# Substitutions in a minibinder against a bacterial CBS domain-containing protein

The target is a bacterial CBS domain-containing protein.

Target sequence: MSDEQSGPKLVRELMTVGVLTCPPETPIVDVTRLLLAKDSEGMVVLDEEGHAVGVVTRDELVTAYAQDDCETLTAENIMRADVPQLPPDIPLSAAAQIMQDQNLRVVFLMHHAGGIEYPAAILTYKHLLRHMAMQDEEDLSDLGIDAERQSPAEAFAERRDEARRKNIPSEQS

Starting binder sequence: RRRYSPKFANRIMQKILLVDTPEELFDVRDEIHELLKDDDSEEGRSFAELLAMMFEQMYRKLEREAR

This is the structural model for those sequences.
């Protein structure tokens, strides 16, 4: 077989699109519940205008849990005041080096559209470890059903239409 | 711009992220489609592309959880 390997996987190919967010006054118990319910490693704190003012990850929550009266704390009380970011177009190996150098377990992508910036994606150690464990040809994106196939939005609409048709009782006529 | 302020964009994205069932996801998609259908701007198309990726990712997550 060929020794040639495909090019390195990039951050944007493996990031999770979509980032949970909360207002600064959100109680940390509510932050914790949401992160656990959605199996997420972090949340971006947004001001009233939708600008990122910090992040809360599991690290900040555990540090807060170790303190007395953690139930009275809010996201802004414990957050990192910056949003750790990496470029989406670098290899995962480079991302891993940067995350280790900066002691970051979680980083984000801020999306730019028309000069507006908002949180769009998250990368964690879980993404890096999942890629490390992928020794076979399985695609981590699981979107190996790509360009030559029906778009996911079209498949989504088709599944809804099919479900409605199956709910029409034909035997009761 | 005013239609795609960070506050508005985030509100729309959170609607997708907070669904728990495929039926909720379909309803949110239809709601968002109605909100954005008349926007032919580059901002509107760029945002819709992001949302489409989020819909696909969320649908696959919900499908896995149903197994």
């Amino acid at each position: 077989m060929s020794d040639e390997q495909s090019g390195p996987k990039l951050v944007r190919e493996l990031m999770t699109v979509g980032v949970l967010t909360c207002p600064p006054e959100t109680p940390i118990v509510d932050v914790t519940r949401l992160l656990l319910a959605k199996d997420s490693e972090g949340m971006v704190v947004l001001d009233e205008e939708g600008h990122a003012v910090g992040v809360v990850t599991r690290d900040e929550l555990v540090t807060a849990y170790a303190q007395d009266d953690c139930e009275t704390l809010t996201a802004e009380n414990i957050m990192r005041a910056d949003v750790p970011q990496l470029p989406p177009d670098i290899p995962l190996s480079a991302a891993a080096q940067i995350m280790q150098d900066q002691n970051l377990r979680v980083v984000f992508l801020m999306h730019h559209a028309g000069g507006i910036e908002y949180p769009a994606a998250i990368l964690t150690y879980k993404h890096l470890l999942r890629h490390m464990a992928m020794q076979d040809e399985e695609d981590l994106s699981d979107l190996g059903i790509d360009a030559e196939r029906q778009s996911p939005a079209e498949a989504f609409a088709e599944r809804r239409d099919e479900a409605r048709r199956k709910n029409i009782p034909s035997e009761q006529s | 711009r005013r239609r795609y302020s960070p506050k508005f964009a985030n509100r729309i994205m959170q609607k997708i992220l907070l669904v728990d069932t495929p039926e909720e996801l379909f309803d949110v998609r239809d709601e968002i489609h109605e909100l954005l259908k008349d926007d032919d701007s580059e901002e509107g198309r760029s945002f819709a592309e992001l949302l489409a990726m989020m819909f696909e990712q969320m649908y696959r997550k919900l499908e896995r959880e149903a197994r």

All structures and outcomes described here are computed predictions, and none comes from an experiment.

1. The first mutant is K7→R/D27→G. Binder K7, in helix 1, grazes target E48, E49 and G50, while D27, in helix 2, has no stable contact with the target. The pair is predicted to be neutral, and the starting sequence remains the working design. R7 forms a hydrogen bond with target E49, but it runs between backbones and makes no use of the arginine side chain.

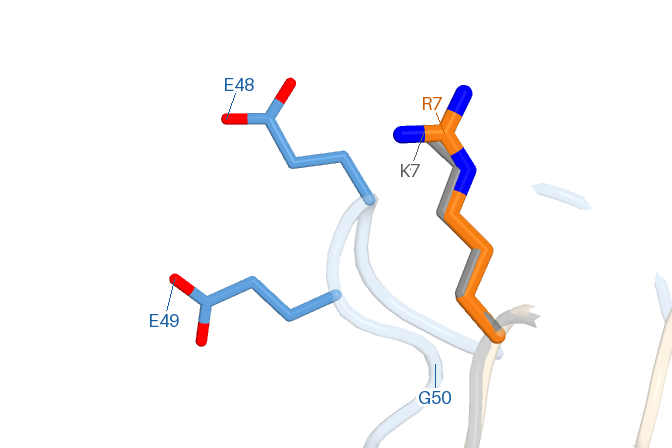
K7→R beside target E48, E49 and G50, with the old side chain in gray, the new one in orange and target residues in blue. In every panel, a dashed line is a polar contact in that particular model; a bond that most other predictions lack is treated as absent in the text.

2. E56→F replaces a helix 3 glutamate that has no lasting partner on the target. Predicted binding is essentially unchanged, and E56 stays. In a shifted pose, F56 rests on target A155, binder A52 meets target P152 and F156, and binder D30 forms a salt bridge with target R164. These contacts near the target's C-terminus apparently bring no net gain.

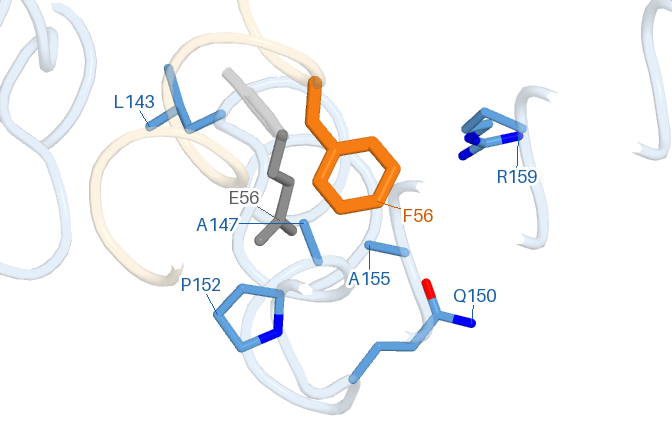
E56→F with target L143, A147, Q150, P152, A155 and R159.

3. M54→S alters a helix 3 methionine that lies against target V17 and G18. The substitution is predicted to be beneficial and enters the working design. S54 still touches V17 and now hydrogen-bonds to its backbone. As the binder resettles, its Q57 bonds to the backbone of target M15, its M13 moves from target Y118 to G18, and its R29 approaches the like-charged target R159. A small hydroxyl side chain probably lets the helix sit where it can pair with this loop's backbone.

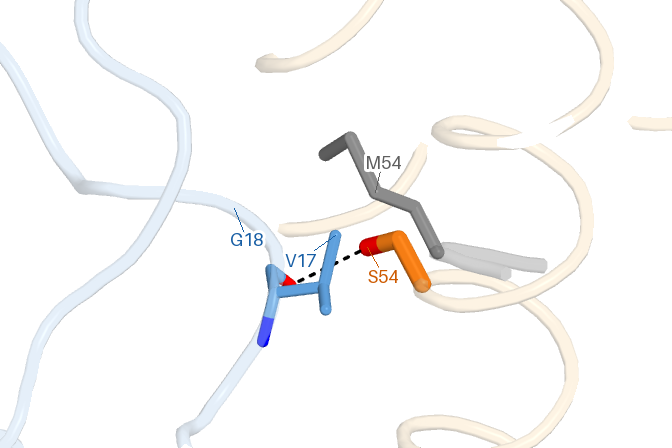
M54→S beside target V17 and G18.

4. A52→Y/S54→T changes two helix 3 residues: A52, with no steady target contact, and S54, bonded to the backbone of target V17. This mutant is expected to be a weaker binder and is set aside. Y52 finds no partner, T54 only brushes target V17 and G18, and binder Q57 loses its bond to target M15. Threonine's extra methyl may disturb the fit, although an effect of the tyrosine cannot be excluded.

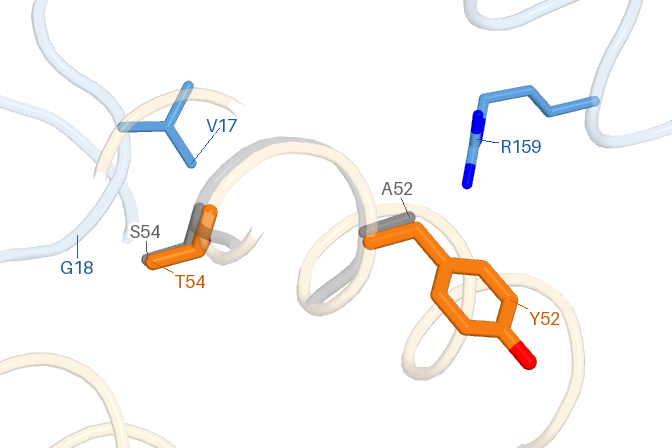
A52→Y/S54→T with target V17, G18 and R159, the old binder overlaid on the new pose.

5. In Y4→L/S54→F, a loop tyrosine that skims target I116 is replaced along with the serine bonded to target V17. The combination is computed to be unfavorable and is dropped. L4 skims I116 much as before, while F54 lies on V17 and G18 without a hydrogen bond. Binder N10 and Q14 gain bonds to target G50 and T21, but binder Q57 and K61 lose theirs to target M15 and K38. The bulky ring plausibly displaces helix 3, though its effect is not isolated.

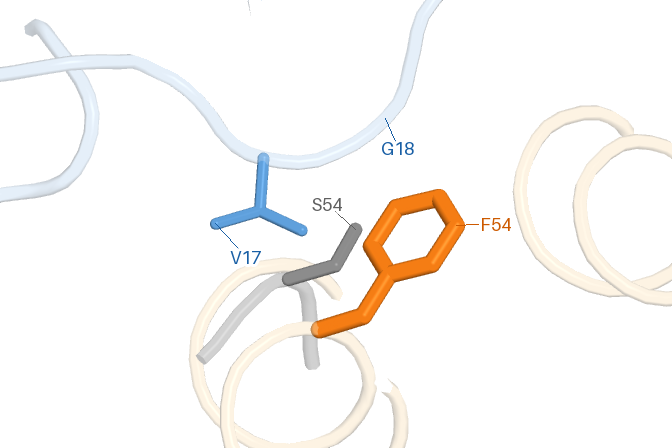
S54→F beside target V17 and G18.

6. S54→N exchanges the same serine, with its bond to target V17, for another polar residue. It is predicted to impair binding severely, so serine stays. N54 touches V17 in a shifted pose but makes no bond to its backbone. Polarity alone seems insufficient: the longer amide probably lacks the geometry that suits this loop, though the contacts do not explain why the penalty is so large.

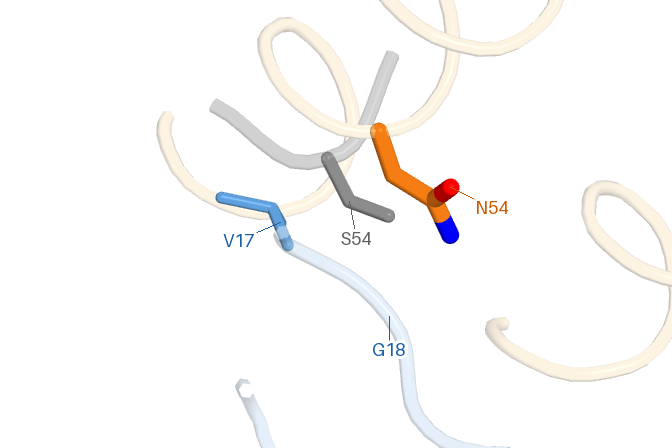
S54→N beside target V17 and G18.

7. K61→Y replaces a helix 3 lysine that hydrogen-bonds to the backbone of target K38. The substitution is predicted to be deleterious and is not kept. Y61 makes only glancing contact with target A37, K38 and D39. A flexible chain ending in an amine can likely reach a backbone carbonyl that the rigid ring cannot.

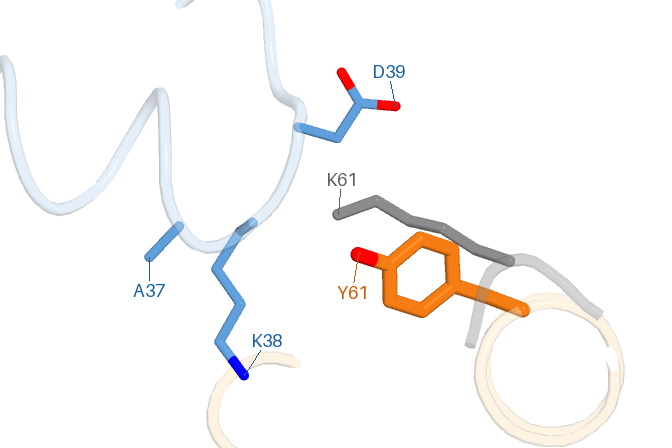
K61→Y beside target A37, K38 and D39.

8. V19→T falls in the binder loop after helix 1, where the valine's backbone bonds to target K38. The computed effect is neutral, and the working design keeps valine. T19 makes the same bond, as is reasonable for an interaction that does not use the binder's side chain.

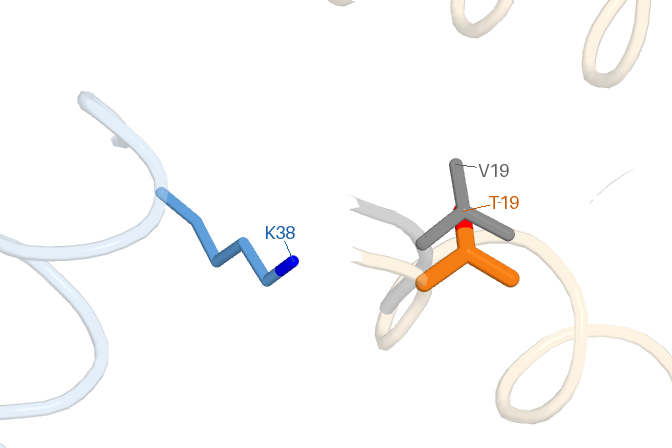
V19→T beside target K38.

9. Y4→M/L35→E replaces the loop tyrosine that skims target I116 and a helix 2 leucine with no stable target contact. The mutant is expected to be a stronger binder and becomes the working design. M4 lightly touches target I116 and Y118, and E35 has no steady partner. The pose shifts and binder R29 moves away from target R159, but that repulsion also disappears in mutants 6 to 8 without benefit. The contacts leave the gain unexplained, and neither substitution can be credited alone.

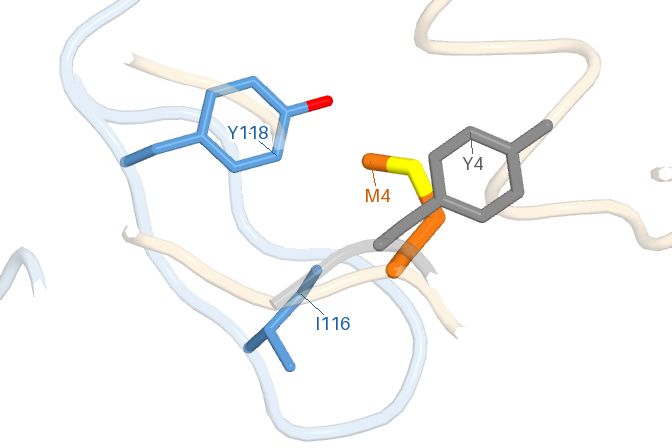
Y4→M beside target I116 and Y118.

10. M13→F/F47→L alters a helix 1 methionine resting on target G18 and a helix 3 phenylalanine resting on target Y118. Together they are predicted to be neutral, and neither is adopted. F13 spans target V17, G18 and Y118, while L47 keeps the contact with Y118. This patch seems to accept more than one arrangement of hydrophobic side chains.

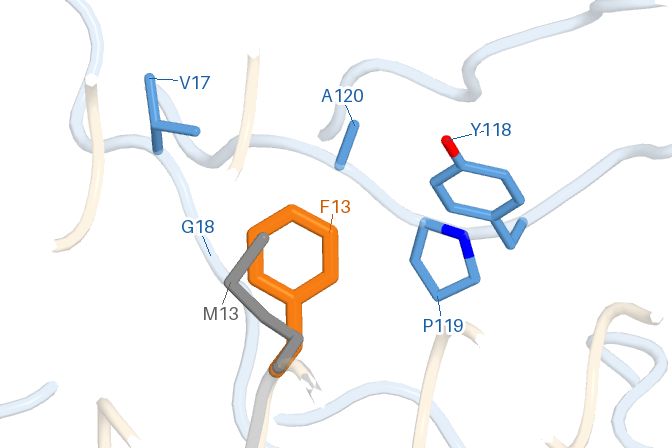
M13→F with target V17, G18, Y118, P119 and A120, the old binder overlaid on the new pose.

11. E43→P/F47→L changes a glutamate early in helix 3, which lies against target A113 and G114, and the phenylalanine on target Y118. Binding is expected to be about the same, and the working design stands. P43 keeps both contacts and adds target I116, and L47 stays on Y118. Binder S46 settles against target H111, whereas binder N10 leaves target T21 and binder M13 leaves target G18. The gains and losses may cancel.

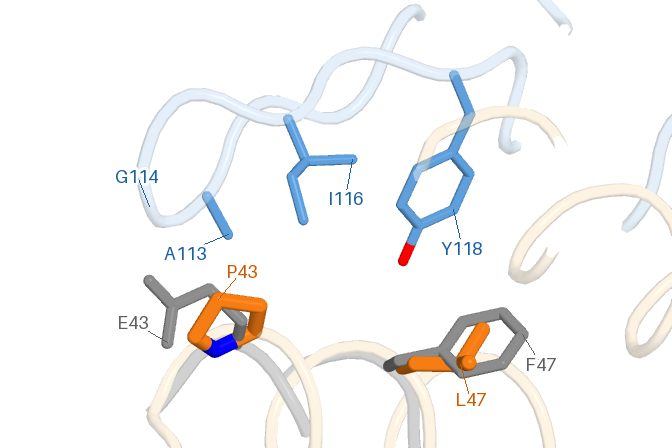
E43→P/F47→L with target A113, G114, I116 and Y118, the old binder overlaid on the new pose.

12. F47→L/R60→E pairs the substitution facing target Y118 with a charge reversal at a helix 3 arginine that has no steady target contact. The pair is computed to be neither favorable nor unfavorable and is not retained. L47 still meets Y118, although binder M13 loses target G18. E60 engages nothing stably, which may be why its charge matters little.

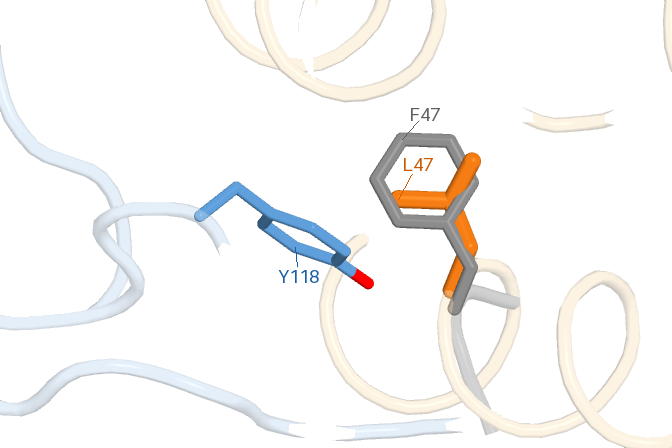
F47→L with target Y118, the old binder overlaid on the new pose.

13. E43→P alone replaces the glutamate next to target A113 and G114. The prediction is neutral, so E43 remains. P43 touches target A113 and I116, trading one loop contact for another. Proline is probably tolerated because the start of a helix has little need of its backbone NH groups.

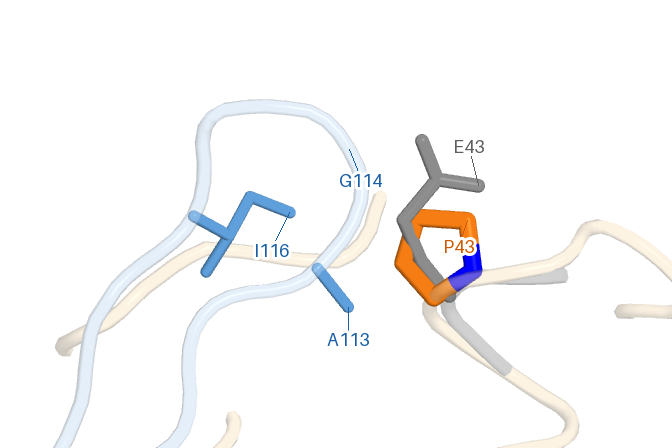
E43→P with target A113, G114 and I116, the old binder overlaid on the new pose.

14. F47→L by itself replaces the ring that lies on target Y118. It is predicted to leave binding much as it is, and is not carried forward. L47 maintains the contact, while binder M13 again parts from target G18. Hydrophobic contact with Y118 appears sufficient without an aromatic ring.

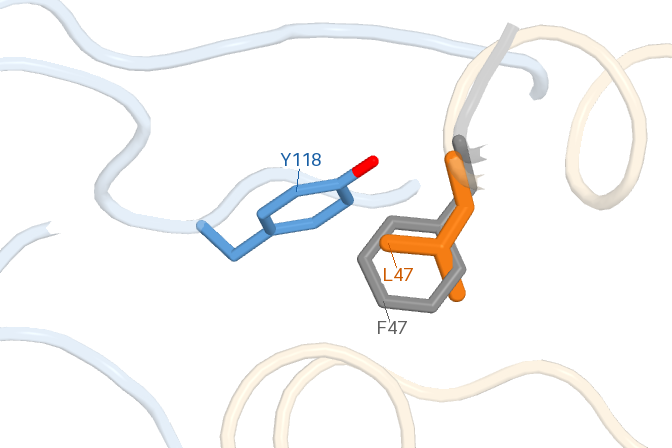
F47→L with target Y118, the old binder overlaid on the new pose.

15. E43→P/R60→E replaces the glutamate on target A113 and G114 together with the unengaged arginine. The mutant is expected to be a comparable binder, leaving the working design unchanged. P43 again meets target A113 and I116, and E60 has no lasting contact, so the result likely reflects the same even trade as in mutant 13.

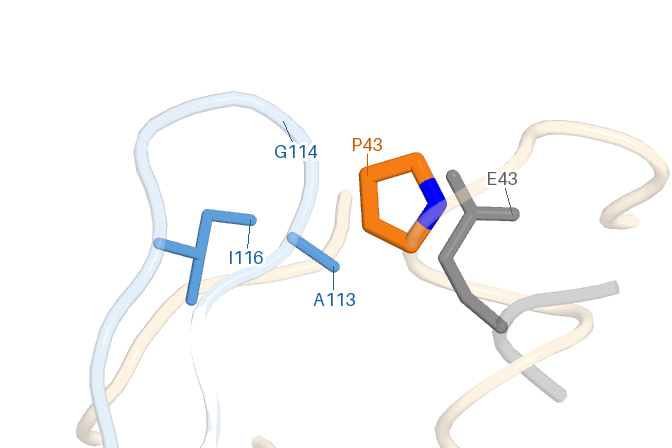
E43→P beside target A113, G114 and I116.

16. S5→T adds a methyl group to a binder loop residue that just reaches target I116. The substitution is predicted to be neutral, and serine is kept. T5 touches I116 just as lightly, suggesting that the methyl buries little surface.

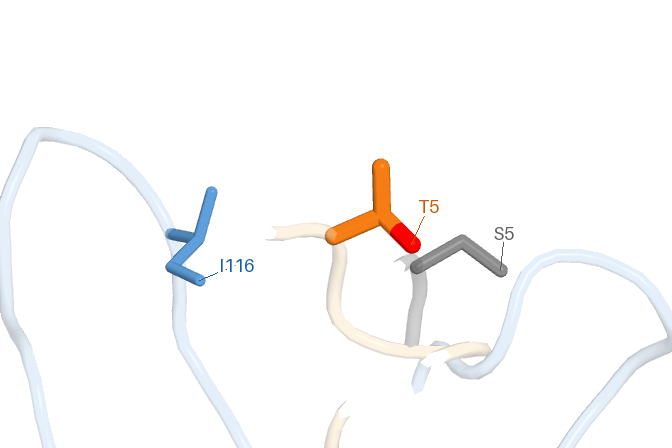
S5→T beside target I116.

17. R60→E alone reverses the charge of the helix 3 arginine, which lacks a steady target partner. Computed binding is about equal, and R60 stays. E60 here rests on target P152, and binder Y59 hydrogen-bonds to target R159. As in mutant 2, contacts near the target's C-terminus seem to add little.

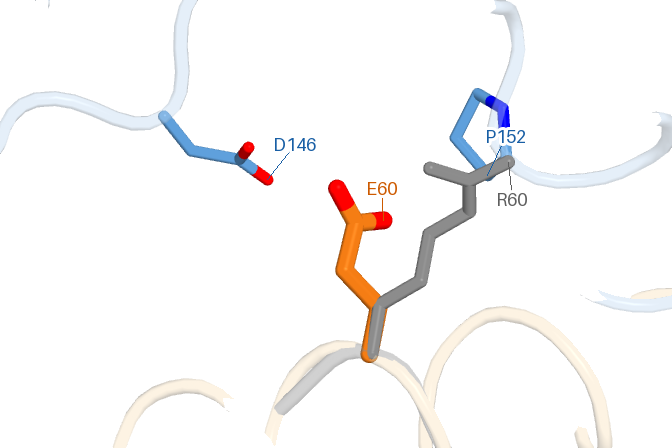
R60→E with target D146 and P152, the old binder overlaid on the new pose.

The best design overall is mutant 9, which carries Y4→M/L35→E/M54→S. It is expected to be a much stronger binder than the starting design, and its interface is modelled with confidence.

Final binder sequence: RRRMSPKFANRIMQKILLVDTPEELFDVRDEIHEELKDDDSEEGRSFAELLAMSFEQMYRKLEREAR

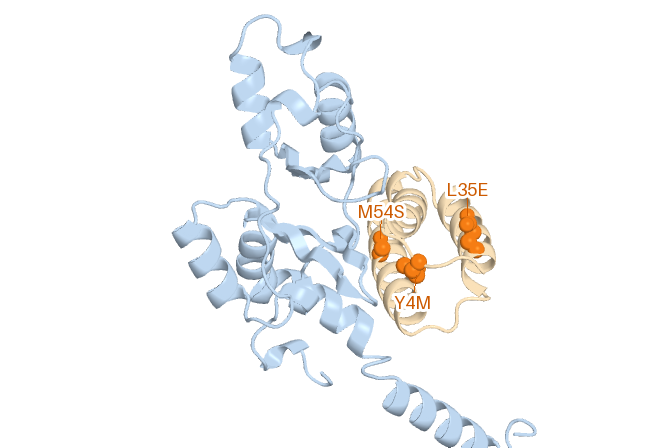
The final complex, with the target in pale blue, the binder in pale orange and the side chains that differ from the start as orange spheres.

The predictions favor a binder that hydrogen-bonds to the backbone of the target loop from M15 to T21. Binder Q14, S54 and Q57 supply these bonds, N10 adds one to target T21, and the hydrophobic binder residues M13, L17, L50 and M53 cover the loop. Serine is preferred at position 54 over methionine and especially asparagine, and the mutants carrying threonine or phenylalanine there are also disfavored. At target K38, the modelled interface uses the backbone of binder residue 19, a salt bridge from binder D20 and a hydrogen bond from binder K61, where lysine is preferred to tyrosine.

Target Y118 is covered by binder A9, F47 and L50, with leucine predicted to serve as well as phenylalanine at position 47. Binder M4 and E35 are favored as a pair, for reasons the contacts do not reveal. Added contacts with the target's C-terminal stretch bring no predicted benefit, and the substitutions the predictions most disfavor are those that give up the hydrogen bonds from binder positions 54 and 61 to the target's backbone.